Designing a nanobody against the S4 RNA-binding domain of Mesoplasma florum tyrosine-tRNA ligase

Target sequence: TSAIDAIVNVNAASSKREAREFINAKAISFNDVAVQDENMLLSEIKTIKNNKIIVKKGKKKYYLLEIK

Starting nanobody: QVQLQESGGGLVQAGGSLRLSCTTSGRTSSIAIMSWFRQAPGEEREFVGAIDWDDDFAYYADSVKGRFTISRDNAKNTFYLQMNSLKTEDTAVYYCAANKSKHGLGVEESVAYWGQGTQVTVSS

Folding the sequences together gives this model.
């Protein structure tokens, strides 16, 4: 699962194109790690407790992604 | 079907502490996430922190991380926001909120129930 897919799945972006734009603008982090490559895979991210990834968009928007 | 009531707001000096409470009633077994938001005059409402109701995992906005702690007491149907090292920038109306699902949606976008808010004022 790619970073783009994850961003759309949690509704942080409405489309893959918009997700790519957010990544290119450096607006997205996963568990406090900035997403710099649109081809980044979720398997590359160290999850925190209970297989969770906290997605931050910009300064104030938060999303919870749970990998099952 | 879920009612939320905040309490514990008030006036506090910078550097001080305050604990907010949110009491839940009604069909609380449907709750997936409980969260706190805040809104200062003239600003957008912003996320403060949340707790996953299934496993008690709590997470926080960067602006409050390390200073605020969320906990709960299931026997009293209450969850808390402990606010330490308060700053004047923390002045806001604080809202508790409940989500029925944690799948595929942002925390604020999936809020099903909002409380009425409690004022916190941090003076210098």
């Amino acid at each position: 699962t790619s970073a783009i897919d994850a961003i759309v799945n949690v509704n942080a972006a409405s489309s893959k194109r918009e997700a790519r734009e957010f990544i290119n603008a450096k607006a997205i982090s996963f568990n406090d790690v900035a997403v710099q490559d649109e081809n980044m895979l979720l398997s590359e991210i160290k999850t925190i407790k209970n297989n969770k990834i906290i997605v931050k968009k910009g300064k104030k928007k938060y999303y919870l992604l749970e990998i099952k | 079907q879920v009612q939320l009531q905040e309490s514990g707001g008030g006036l506090v000096q910078a550097g001080g502490s305050l604990r907010l409470s949110c009491t839940t009633s009604g069909r609380t077994s449907s709750i997936a996430i409980m969260s706190w938001f805040r809104q200062a005059p003239g600003e957008e409402r912003e996320f403060v922190g949340a707790i996953d109701w299934d496993d008690d995992f709590a997470y926080y906005a960067d602006s409050v991380k390390g200073r605020f702690t969320i906990s709960r007491d299931n026997a009293k149907n209450t969850f808390y926001l402990q606010m330490n090292s308060l700053k004047t920038e923390d002045t806001a109306v604080y809202y508790c909120a409940a989500n029925k699902s944690k799948h595929g949606l942002g925390v604020e976008e999936s809020v099903a129930y909002w409380g009425q808010g409690t004022q916190v004022t941090v003076s210098s």

The starting nanobody sets CDR2 against target I48–K52, I54 and L64, CDR3 against target N11, K61, Y62 and E66, and its framework against target residues including K60 and Y62. Numbering is sequential along each chain, and residues are the nanobody's unless marked as the target's. All structures and binding effects here come from computation, not experiment. Each design is compared with the best design so far.

1. Q: What does G104→H in CDR3 do? A: Predicted stability hardly changes, so the starting design stays. Glycine only grazes target N9–N11, whereas histidine hydrogen-bonds to the target V10 backbone and rests on target Y63. The pose shifts and H103 gains contacts, but E46 loses its salt bridge to target K60, so gains and losses may cancel.

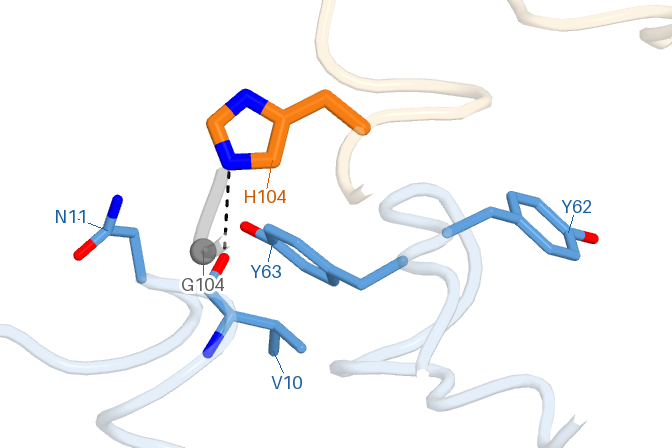
G104→H near target V10, N11, Y62 and Y63, with the old binder overlaid on the new pose, the old side chain gray, the new one orange and target residues blue. Dashes in these pictures mark polar contacts in a single prediction; the text follows the consensus of the predictions, so the two can differ.

2. Q: What about W53→L in CDR2 with E108→D in CDR3? A: The pair is predicted to stabilize the complex and is carried forward. Neither residue at 53 steadily touches the target, and both acids at 108 form a salt bridge with target K61. F57 loses contact with target I48. These contacts neither explain the gain nor single out one substitution.

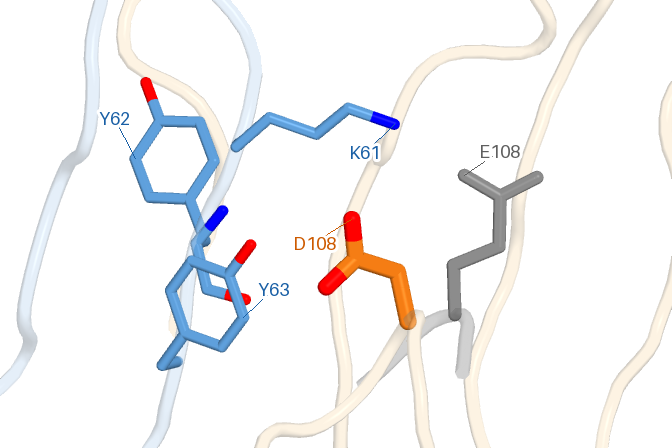
E108→D beside target K61, Y62 and Y63.

3. Q: How does A32→K in CDR1 fare? A: It is predicted to stabilize the complex, and K32 joins the best design so far. Neither alanine nor lysine makes a lasting target contact, so the benefit of this longer, positive side chain may be indirect.

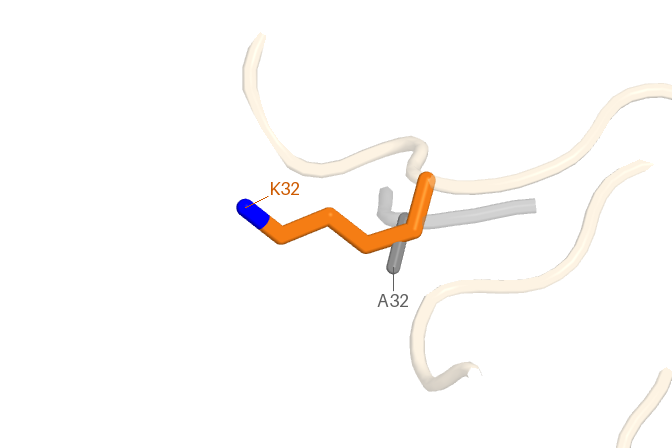
A32→K, with no target residue close enough to draw.

4. Q: What follows from D54→S and D56→G in CDR2? A: The complex is predicted to be about as stable as before, and neither is kept. Both positions lack steady target contacts before and after, which may be why removing two negative charges matters little.

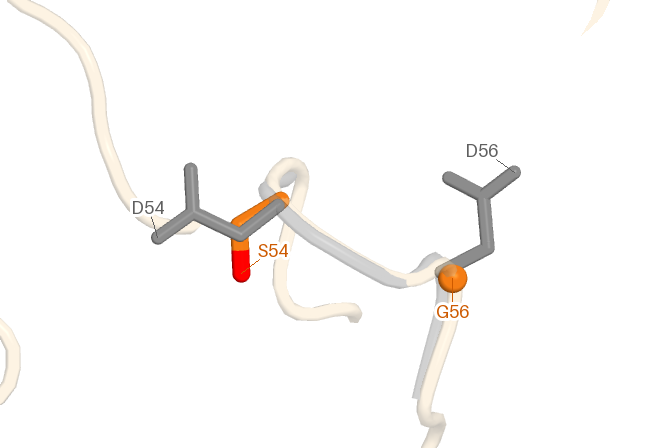
D54→S and D56→G, with no target residue close enough to draw.

5. Q: What happens with D52→S in CDR2 and K102→R in CDR3? A: Together they are predicted to destabilize the complex, and they are dropped. Serine gives up the aspartate's packing and salt bridge with target K52. Arginine keeps the salt bridge to target E66 but loses the lysine's packing against target L64 and E66. Either loss could be responsible.

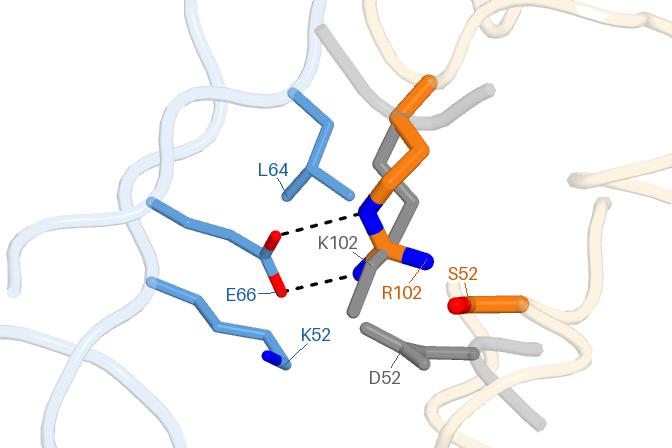
K102→R and D52→S near target K52, L64 and E66.

6. Q: What do G104→N and S110→Q in CDR3 do? A: They are predicted to stabilize the complex, and both enter the best design so far. Position 104 loses a backbone hydrogen bond to target N11 and only brushes target Y62, while glutamine reaches the target N11 backbone with a hydrogen bond that the shorter serine lacks. In the shifted pose, E44 replaces E46 as the partner of target K60, and D52 meets target L64. The gain may come from this wider rearrangement, and neither substitution can be credited alone.

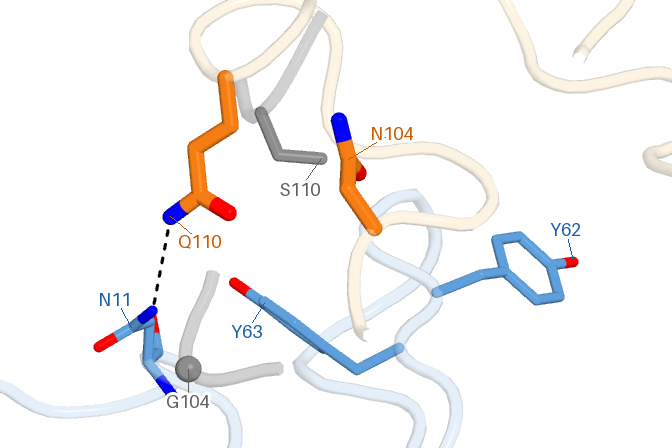
G104→N and S110→Q near target N11, Y62 and Y63, with the old binder overlaid on the new pose.

7. Q: What if D108→E restores the original CDR3 glutamate? A: Predicted stability is essentially unchanged, and D108 stays. The longer acid loses the salt bridge to target K61, so that bridge appears dispensable in this pose, perhaps because E109 also pairs with the same lysine.

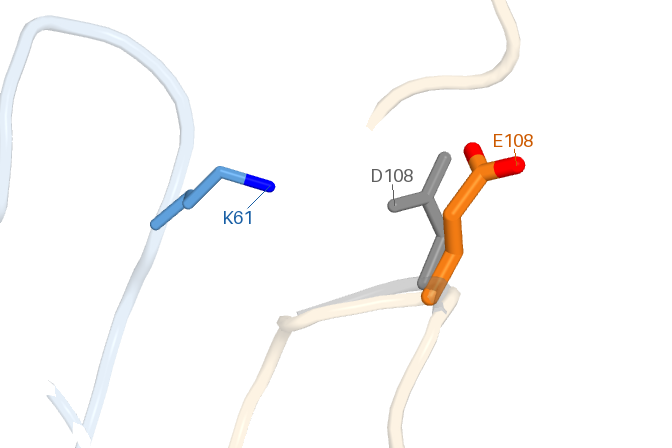
D108→E beside target K61.

8. Q: How does D52→E in CDR2 fare? A: It is predicted to destabilize the complex greatly, so D52 remains. Glutamate still pairs with target K52 and touches target L64, but contacts change elsewhere, and E44 loses target K60. The extra methylene may disturb the fit, although the local contacts do not explain so large a penalty.

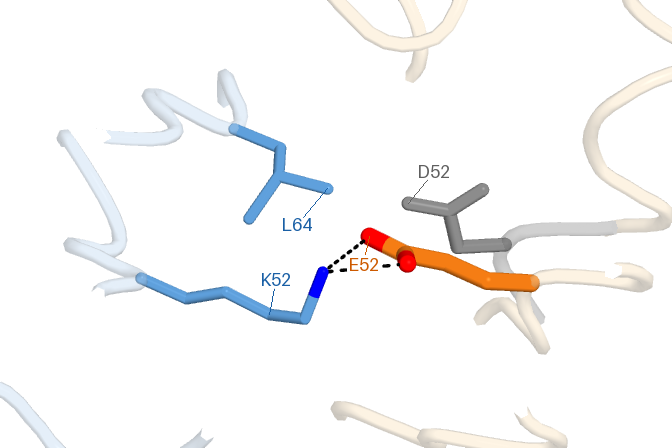
D52→E beside target K52 and L64.

9. Q: What about H103→N with Q110→S in CDR3? A: This design is predicted to destabilize the complex strongly and is set aside. Histidine lies against target V10 and hydrogen-bonds to the target L64 backbone, whereas asparagine scarcely reaches either. Serine also forfeits the hydrogen bond to target N11. Two likely anchors go at once, so their shares are unknown.

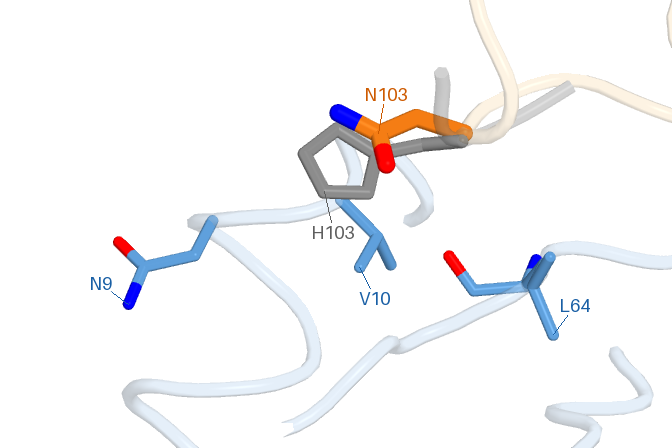
H103→N near target N9, V10 and L64.

10. Q: What does D55→E in CDR2 do? A: The complex is predicted to be much less stable, and D55 stays. Glutamate keeps the hydrogen bond to target N50 and lies against target N50 and K52, but the salt bridge to that lysine disappears. The shorter aspartate probably places its charge better.

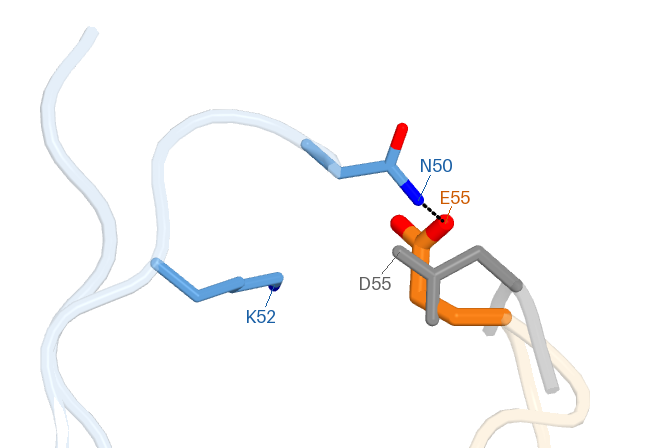
D55→E beside target N50 and K52.

11. Q: What follows from G106→V in CDR3? A: Valine is predicted to destabilize the complex sharply and is not kept. It gains contact with target Y63, but glycine's backbone-to-backbone hydrogen bond with target Y62 is lost and the pose shifts. A branched side chain may keep the loop from lying close along the target strand.

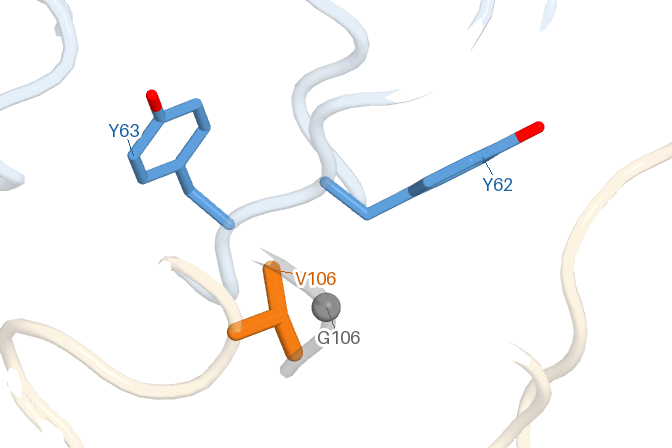
G106→V beside target Y62 and Y63.

12. Q: What happens with V107→Q in CDR3? A: A large destabilization is predicted, so V107 remains. Valine nestles against target K61 and Y63, while glutamine keeps only the tyrosine contact and the nanobody shifts. A compact, nonpolar group plausibly suits the aromatic ring and the lysine's hydrocarbon stem better than a long, polar one.

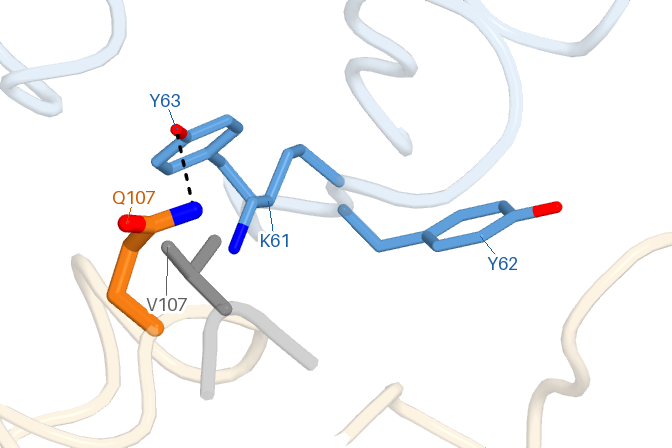
V107→Q near target K61, Y62 and Y63.

13. Q: How do H103→Y and G106→Y in CDR3 fare? A: They are predicted to destabilize the complex greatly, and both are dropped. The pose shifts, and these positions lose their backbone hydrogen bonds to target L64 and Y62, along with the packing against target V10. Y103 merely skims target N9, and Y106 target Y62. The rings may be too bulky, though neither is tested alone.

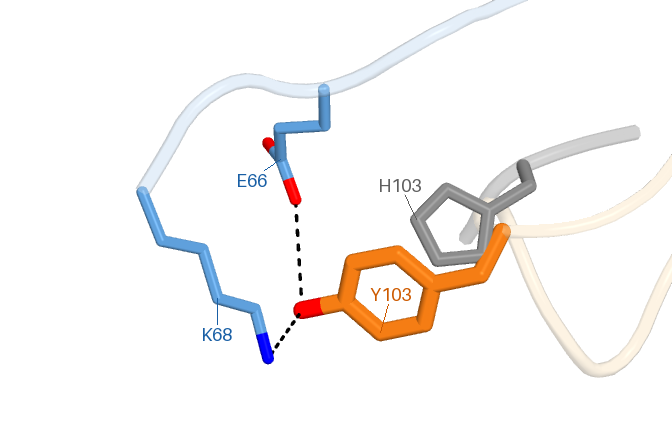
H103→Y with target E66 and K68, and the old binder overlaid on the new pose.

14. Q: What about I33→Y in CDR1 with V107→W in CDR3? A: The pair is predicted to destabilize the complex severely and is discarded. Tyrosine rests on target L64, which isoleucine only grazes. Tryptophan trades valine's contacts with target K61 and Y63 for target L64 and a backbone hydrogen bond to target Y62. The pose shifts and E44 loses target K60, suggesting that the added bulk displaces a better arrangement.

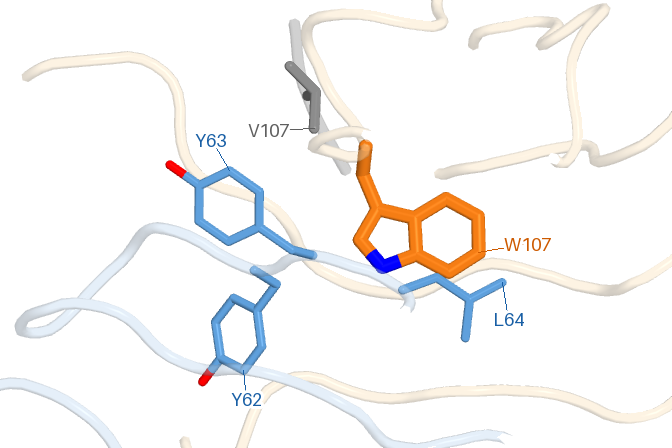
V107→W near target Y62, Y63 and L64, with the old binder overlaid on the new pose.

15. Q: What do G106→Y and E109→W in CDR3 do? A: A far less stable complex is predicted, and neither is kept. Tyrosine touches target Y63 but loses the backbone hydrogen bond to target Y62, as every replacement of G106 so far does. Tryptophan loses the salt bridge to target K61 and finds no steady partner. The pose shifts, and both losses may contribute.

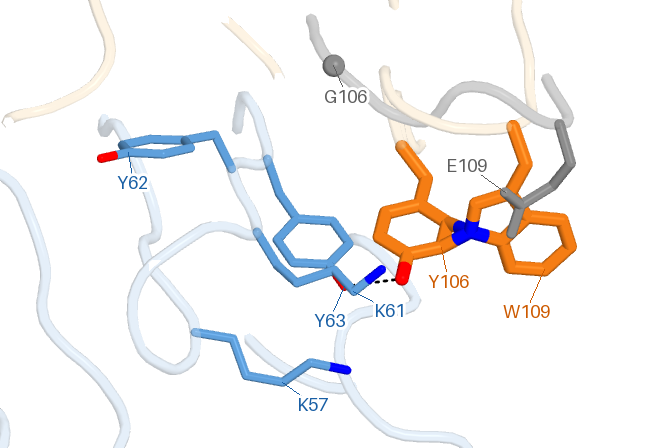
G106→Y and E109→W near target K57, K61, Y62 and Y63, with the old binder overlaid on the new pose.

16. Q: What happens with Y59→P in CDR2 and V107→L in CDR3? A: They are predicted to destabilize the complex strongly, leaving the best design so far unchanged. Proline keeps contact with target I54 but loses target Y62. Leucine leaves target K61 and Y63 to pack against target Y62 and bond with its backbone as the pose shifts. Proline's constrained backbone or leucine's extra length could be the cause.

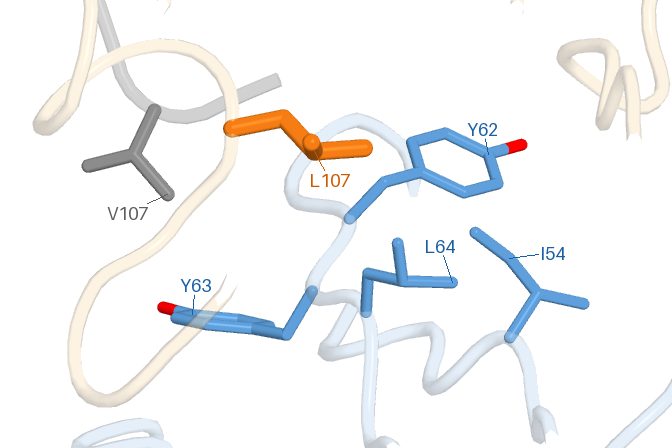
V107→L near target I54, Y62, Y63 and L64, with the old binder overlaid on the new pose.

The best design overall is design 6, carrying A32→K, W53→L, G104→N, E108→D and S110→Q. It is predicted to form a far more stable complex than the starting nanobody, with moderate confidence in the modelled interface.

Final nanobody: QVQLQESGGGLVQAGGSLRLSCTTSGRTSSIKIMSWFRQAPGEEREFVGAIDLDDDFAYYADSVKGRFTISRDNAKNTFYLQMNSLKTEDTAVYYCAANKSKHNLGVDEQVAYWGQGTQVTVSS

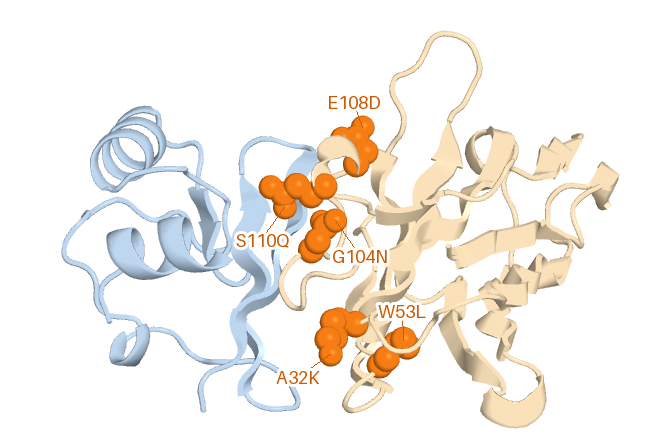
The whole final complex, with the target pale blue, the nanobody pale orange and side chains that differ from the start as orange spheres.

For this target, the predictions favor a CDR3 that runs along the target Y62–L64 strand, held by backbone hydrogen bonds from H103, L105 and G106. They favor glycine at 106 and compact, nonpolar valine at 107. Histidine at 103, glutamate at 109 and glutamine at 110 also appear useful, though that evidence comes from paired substitutions.

In CDR2 they favor short acids at 52 and 55 facing target K52. In the final model, F47, F57, Y59 and L105 cover the nonpolar surface around target I54, Y62 and L64, while E44 pairs with target K60. The changes to avoid are longer acids at 52 or 55, bulky side chains at 106, and larger or polar ones at 107, even where they add contacts.